# Tuning an antibody against a bacterial ATPase

The target is an ATPase with chaperone activity from Comamonadaceae, possibly a single domain of it.

Target sequence: MDDTSQIQPPASFADLFRSRAGVLKTPIAEVVARYELCDDLACHLVEQAQTLYHSGNSSEEGVLLGFHSALAAEGSVVTAVEAGWVIQRLAELLEWKAPRLPDGAESA

Starting antibody Fv, with its heavy chain (HC) and light chain (LC) each numbered sequentially: VH: EVQLVQSGAEVKKPGSSVKVSCKASGYNFLFSIMHWVRQAPGQGLEWIGEILPFNDKTKYNQKFKDRATLTVDKSTSTAYMELSSLRSEDTAVYYCARGKGKSPKDPLGVWGQGTLVTVSS VL: DIQMTQSPSSVSASVGDRVTITCKASQSISSNLAWYQQKPGKSPKLLIYKNNNRASGVPSRFSDSGSGTDFTLTISSLQPEDFATYFCQQYYSYPYTFGGGTKVEIK

The predicted pose of the binder on its target:
């Protein structure tokens, strides 16, 4: 988060932190920090996802669901709703079909 | 089963460095924050810092920032804490601990067995 | 840094007693407080965090309460295995800081 007074999370991410009334329930600086973490996660996983896919042992969906399972596991740095967002973002970056995720896939 | 297994006790001279290892198993090492905490004999606990293995991002207690270095080896799922310019007051048990997870900040859910570092002339 | 002041430093109690340990933060930490148990020669063990979230395997006789700056750990009926040192810890802001500890001893 540098240079960076212009960093605004996309609506898909910010919505994870809104009430039903549309009000952010989390300070914007914290939302930005979480967005940067989650987007960085997705970006770092691109090469690993491609490597696993080209090993021939997994489909695109299988790779994405495997990463989702790892991100959603106990001890992970991200929350369940964040894990879903990361995987949707990863699919977008790879130009792969977005998977259907268990609970928490998009905005809670 | 989640486990954190640390390297053995060390005896060091003042001015030297020590590097303590923490081998993780039973969870996804890449996506969990690893913390380091120390406890001097008869004293409380002191947080040294943390590292997130997938991007090597660290945060340090300012007290240790100039002497402590946290690293990871992703291929062996091992975290390291190196403390340089050792003094007698650095004598302590050093612990690695994994965060509980699934929240922006979290308590320390799983602890290594501890590594006694003794600094004496 | 947020200073954590823990009291008492020690307490002498009998099996079956109710034991209360307090922890005060120098500024609000919301509910981001954890309690650890440490037996001699062992690592700390997470007991309870963020208002009665007990770690796996921790008995229901352990409870906590508080928000803001004042927090309490309660052991409702002390058992022989509960004689240990207890630490509070804030995880609200960096650096994470711990209380000085409370040693619970057999009377």

Every structure and outcome here is a computed prediction, untested by experiment.

## 1. What does HC Ile33Phe + Ser103Pro do?

The variant ranks far lower than the starting design, which remains the incumbent. Originally, HC Ile33 rests against target Val77, while HC Ser103 grazes target Val77 and Thr79. Afterward, the antibody cannot be placed reliably. The larger ring may crowd the site, or proline may distort CDR-H3.

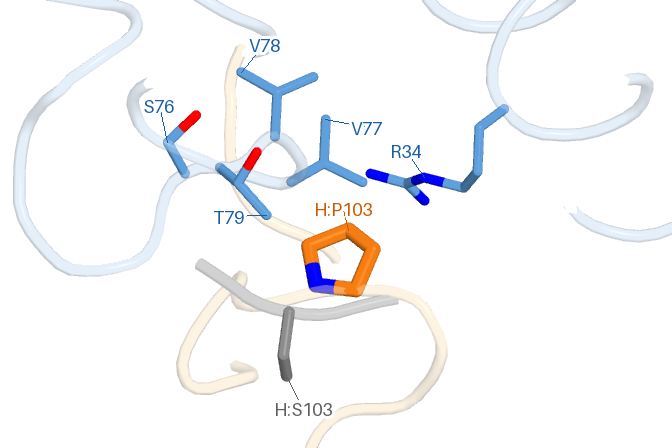
HC Ser103Pro overlaid on the earlier pose, with the old side chain gray, the new one orange, and target Arg34, Ser76, Val77, Val78 and Thr79 blue. Each close-up shows one of several predicted models, with close polar atoms joined by dashes; the text goes by what most predictions agree on, which may be fewer bonds.

## 2. How does HC Lys57Arg fare?

It ranks about level and is not kept. Neither positively charged side chain makes a lasting target contact from this CDR-H2 position. Elsewhere, HC Lys102 picks up target Thr79, without evident benefit.

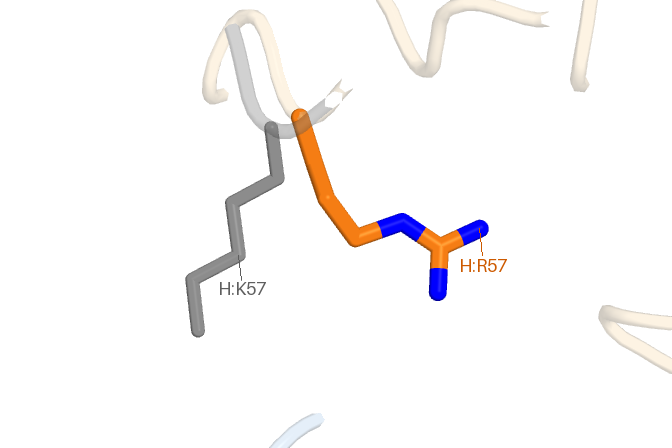
HC Lys57Arg, with no target residue close enough to draw.

## 3. What happens with HC Phe31Trp + Ser103Tyr?

The pair is a predicted loss and is dropped. In CDR-H1, Phe31 nestles among target Leu41, Leu45, Ala70 and Leu71 and shares a backbone hydrogen bond with target Val77. HC Ser103 only skims the surface. Enlarging both leaves the binding geometry uncertain, perhaps because one or both new rings lack room.

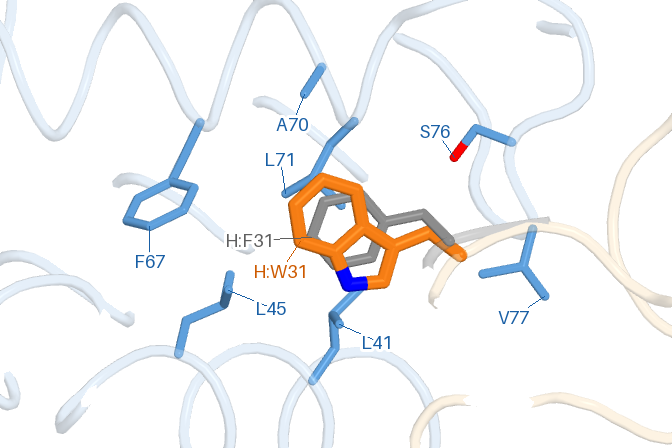
HC Phe31Trp beside target Leu41, Leu45, Phe67, Ala70 and Leu71.

## 4. Where does HC Phe31Pro + Gly101Asp land?

It comes out far behind in the prediction, with no dependable complex. Proline removes the HC Phe31 ring from its hydrophobic patch, along with a backbone NH. Aspartate adds bulk and charge where HC Gly101 brushes target Gly75 and Ser76. Either could be responsible.

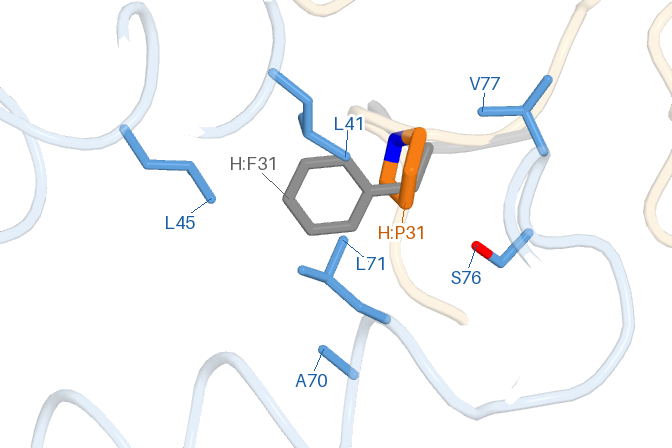
HC Phe31Pro with target Leu41, Leu45, Ala70, Leu71 and Val77.

## 5. What comes of HC Lys57Arg + Lys102Gly?

This variant ranks higher and becomes the incumbent. HC Lys102 lies against target Ala73 and Glu74 and hydrogen-bonds to the backbone of target Ala72. Glycine gives these up, keeping only the backbone hydrogen bond with target Ser76, while HC Arg57 stays unengaged.

Since Lys57Arg alone is neutral, glycine is the likelier contributor. Lost contacts do not explain a gain, though added flexibility might help the loop settle.

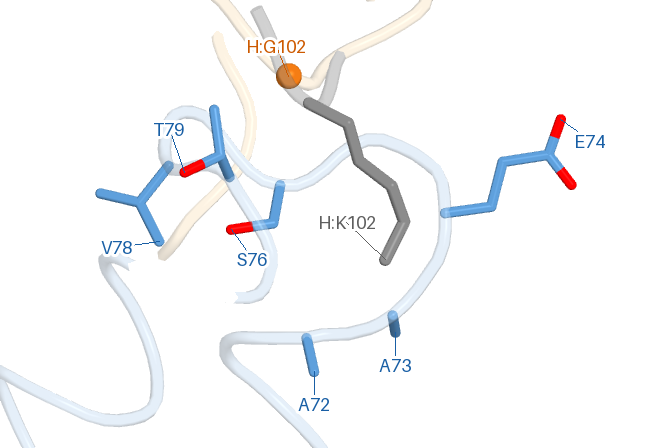
HC Lys102Gly near target Ala72, Ala73, Glu74 and Ser76.

## 6. What is the effect of HC Pro104Leu?

The predicted effect is positive, and the change is carried forward. Proline at this CDR-H3 position leans on target Arg34, whereas leucine reaches target Leu37 and Val77. Those nonpolar partners plausibly suit a hydrocarbon side chain better than arginine does.

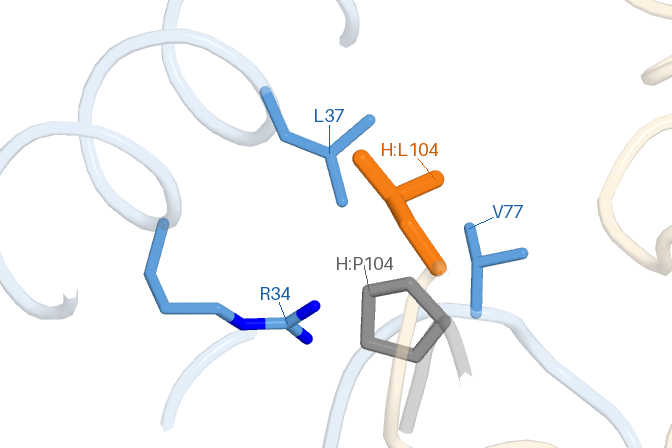
HC Pro104Leu among target Arg34, Leu37 and Val77.

## 7. How does HC Ile33Met compare?

The prediction hardly moves, so isoleucine stays. Its packing against target Val77 dwindles to a light touch with methionine. A flexible nonpolar side chain seems tolerable here, though it adds nothing.

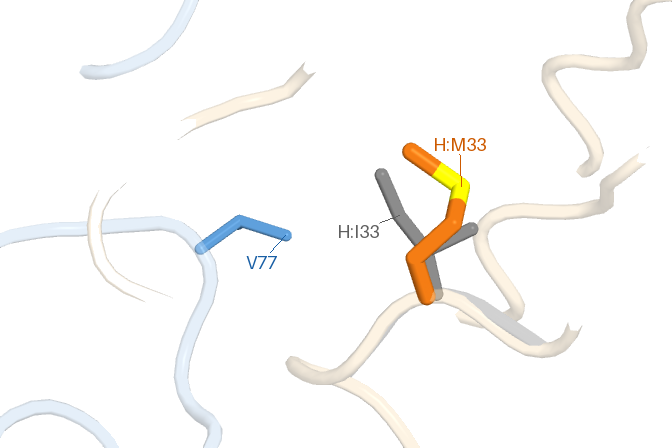
HC Ile33Met next to target Val77.

## 8. What does HC Ser32Arg + Phe54Tyr do?

The result is a large predicted loss. HC Ser32 hydrogen-bonds to the backbone of target Gly75, and HC Phe54 lies on helical target residues Leu37, Asp40, Leu41 and His44. The variant has no trustworthy placement. Arginine may be too long for serine's role, or tyrosine's hydroxyl may be costly to bury.

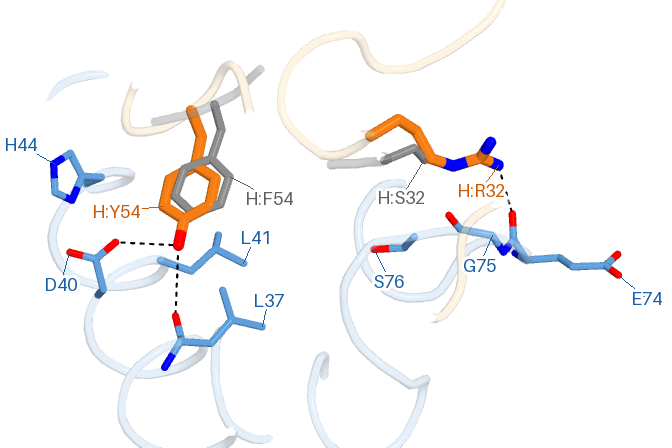
HC Ser32Arg + Phe54Tyr with target Leu37, Asp40, Leu41, His44 and Gly75.

## 9. What happens with HC Phe54Lys?

The variant is expected to be a much weaker binder, and its position on the target is unresolved. This single change isolates the value of HC Phe54. A slender, charged chain probably cannot replace a flat ring against target Leu37 and Leu41, even with the target's acidic Asp40 nearby.

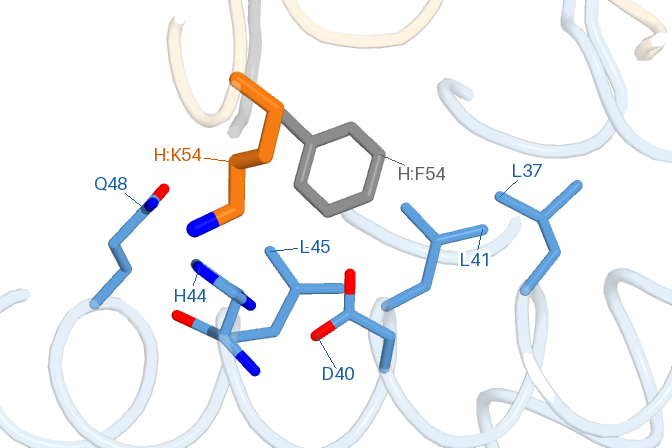
HC Phe54Lys overlaid on the earlier pose, beside target Leu37, Asp40, Leu41 and His44.

## 10. How does HC Ile33Val + Gly102Tyr fare?

It ranks lower, and the incumbent stands. The shorter HC Val33 scarcely reaches target Val77. HC Tyr102 keeps the backbone bond to target Ser76 and adds contact with target Thr79. That addition apparently fails to offset looser packing, reduced loop freedom, or both.

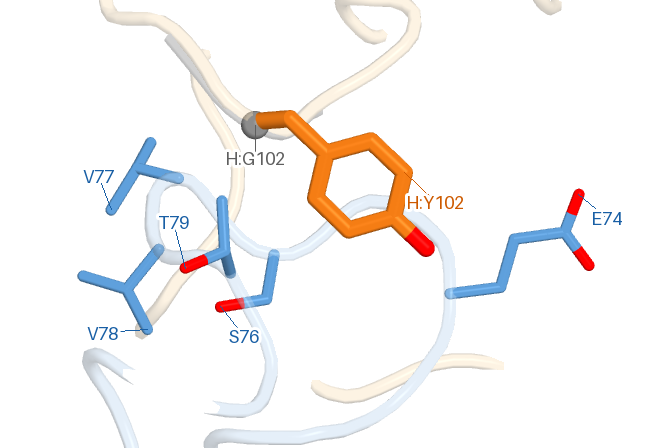
HC Gly102Tyr near target Glu74, Ser76, Val77, Val78 and Thr79.

## 11. Where does HC Gly102Lys + Pro107Ala land?

It roughly ties with the incumbent and is set aside. The restored HC Lys102 holds the backbone bond to target Ser76 and meets target Thr79, while HC Arg98 gains a salt bridge to target Glu74. Neither residue at HC 107 steadily engages the target. The changes may each be neutral, or they may cancel.

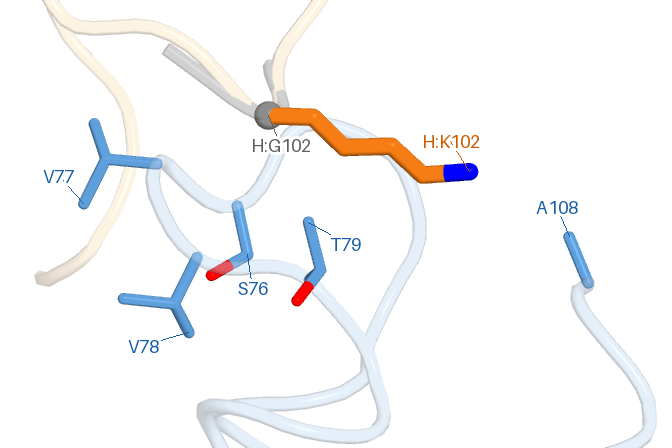
HC Gly102Lys with target Ser76, Val77, Val78, Thr79 and Ala108.

## 12. What comes of HC Asn28Arg + Phe54Arg?

The predicted effect is strongly negative. HC Asn28 normally touches target Ala70, and HC Phe54 covers the helix around target Leu41. With both arginines, no convincing arrangement emerges. The lysine variant makes a charge at HC 54 suspect, but Asn28Arg may contribute too.

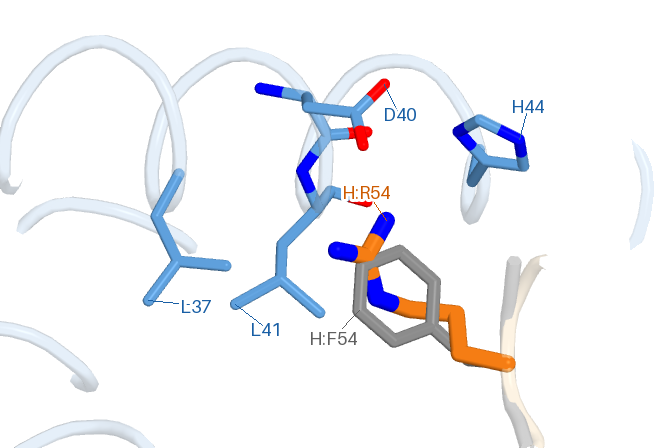
HC Phe54Arg overlaid on the earlier pose, near target Leu37, Asp40, Leu41 and His44.

## 13. How does HC Leu52Phe + Ser103Val compare?

This pair falls far behind in the prediction and yields no reliable complex. In the incumbent, both positions meet target Val77: HC Leu52 through its side chain, HC Ser103 now through a backbone hydrogen bond. A ring might overcrowd that spot, or branched valine might disturb the backbone pairing.

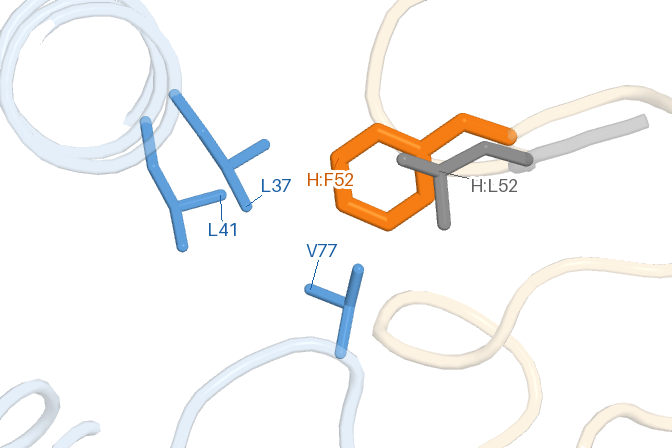
HC Leu52Phe beside target Leu37, Leu41 and Val77.

## 14. What is the effect of HC Leu104Ile?

A large predicted loss follows, so leucine stays. Its contacts with target Leu37 and Val77 give way to an ill-defined interface. The two side chains match in size and are both hydrophobic, which points to shape: isoleucine branches closer to the backbone and may fit this loop poorly.

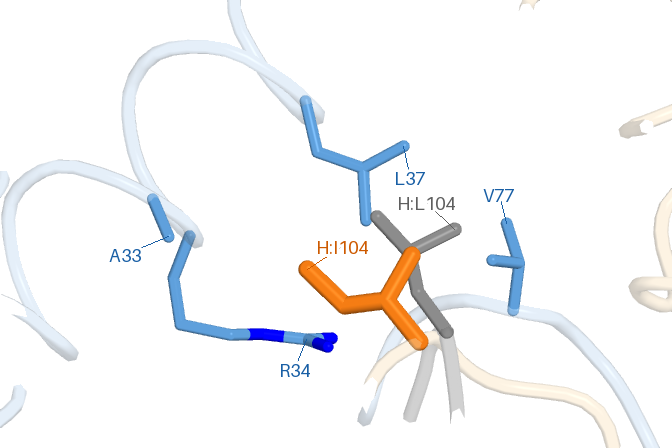
HC Leu104Ile among target Ala33, Arg34, Leu37 and Val77.

## 15. What does HC Phe29Ile + Pro107Ala do?

The variant comes out ahead in the prediction and takes over as incumbent. Neither position has a persistent target contact before or after, so contacts do not explain the gain. An indirect effect on CDR-H1 or CDR-H3 is possible, but neither change is tested alone.

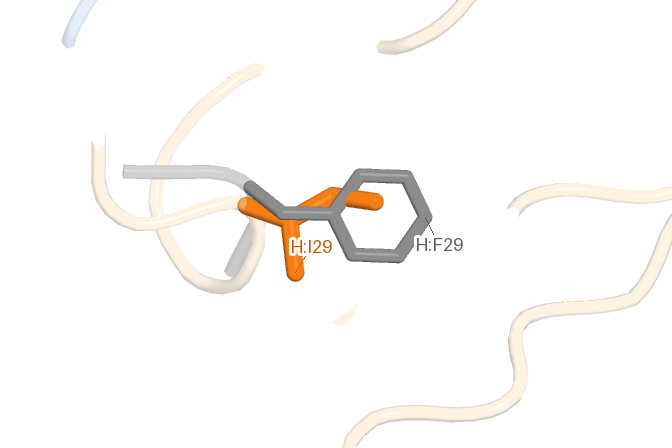
HC Phe29Ile, with no target residue near enough to show.

## 16. How does HC Ser32Asn + Gly101Ala fare?

It ranks far lower and is discarded. HC Ser32 hydrogen-bonds to the backbone of target Gly75, and HC Gly101 lightly touches target Gly75 and Ser76. After both grow slightly, the antibody's placement becomes doubtful, suggesting little spare room beside this target loop.

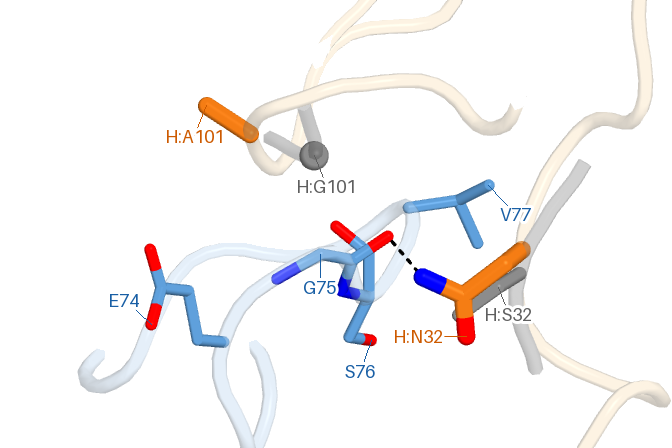
HC Ser32Asn + Gly101Ala with target Glu74, Gly75, Ser76 and Val77.

## What does this target want from a binder?

The best design carries HC Phe29Ile + Lys57Arg + Lys102Gly + Pro104Leu + Pro107Ala, with the LC unchanged. It ranks far higher than the start, and its interface is confidently predicted.

Final sequence: VH: EVQLVQSGAEVKKPGSSVKVSCKASGYNILFSIMHWVRQAPGQGLEWIGEILPFNDRTKYNQKFKDRATLTVDKSTSTAYMELSSLRSEDTAVYYCARGKGGSLKDALGVWGQGTLVTVSS VL: DIQMTQSPSSVSASVGDRVTITCKASQSISSNLAWYQQKPGKSPKLLIYKNNNRASGVPSRFSDSGSGTDFTLTISSLQPEDFATYFCQQYYSYPYTFGGGTKVEIK

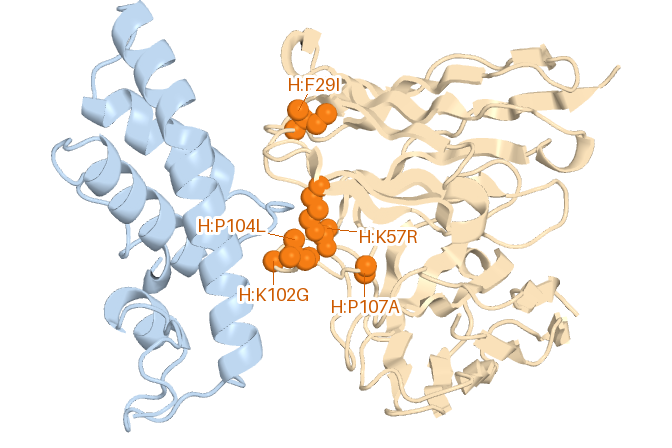
The final complex, with the target pale blue, the binder pale orange and side chains that differ from the start as orange spheres.

The predictions favor hydrophobic coverage of the target's helices. HC Phe31 meets target Leu41, Leu45, Phe67, Ala70 and Leu71, while HC Phe54 covers target Leu37, Asp40, Leu41 and His44. HC Leu104 adds packing against target Leu37, and HC Asn55 supplies a hydrogen bond to target Asp40.

Along the target's loop, they favor hydrogen bonds to the backbone, mostly from small residues. HC Ser32, Gly102 and Ser103 pair with target Gly75, Ser76 and Val77 respectively, and HC Arg98 reaches the backbone of target Glu74. Aliphatic HC Ile33 and Leu52 both press against target Val77.

The clearest things to avoid are positive charge at HC 54 and isoleucine at HC 104. Replacing HC Phe31 or enlarging HC 32, 52, 101 or 103 also looks unfavorable, although that evidence comes from paired changes. Added contacts alone do not ensure a predicted gain, and the fit of each side chain appears to matter more.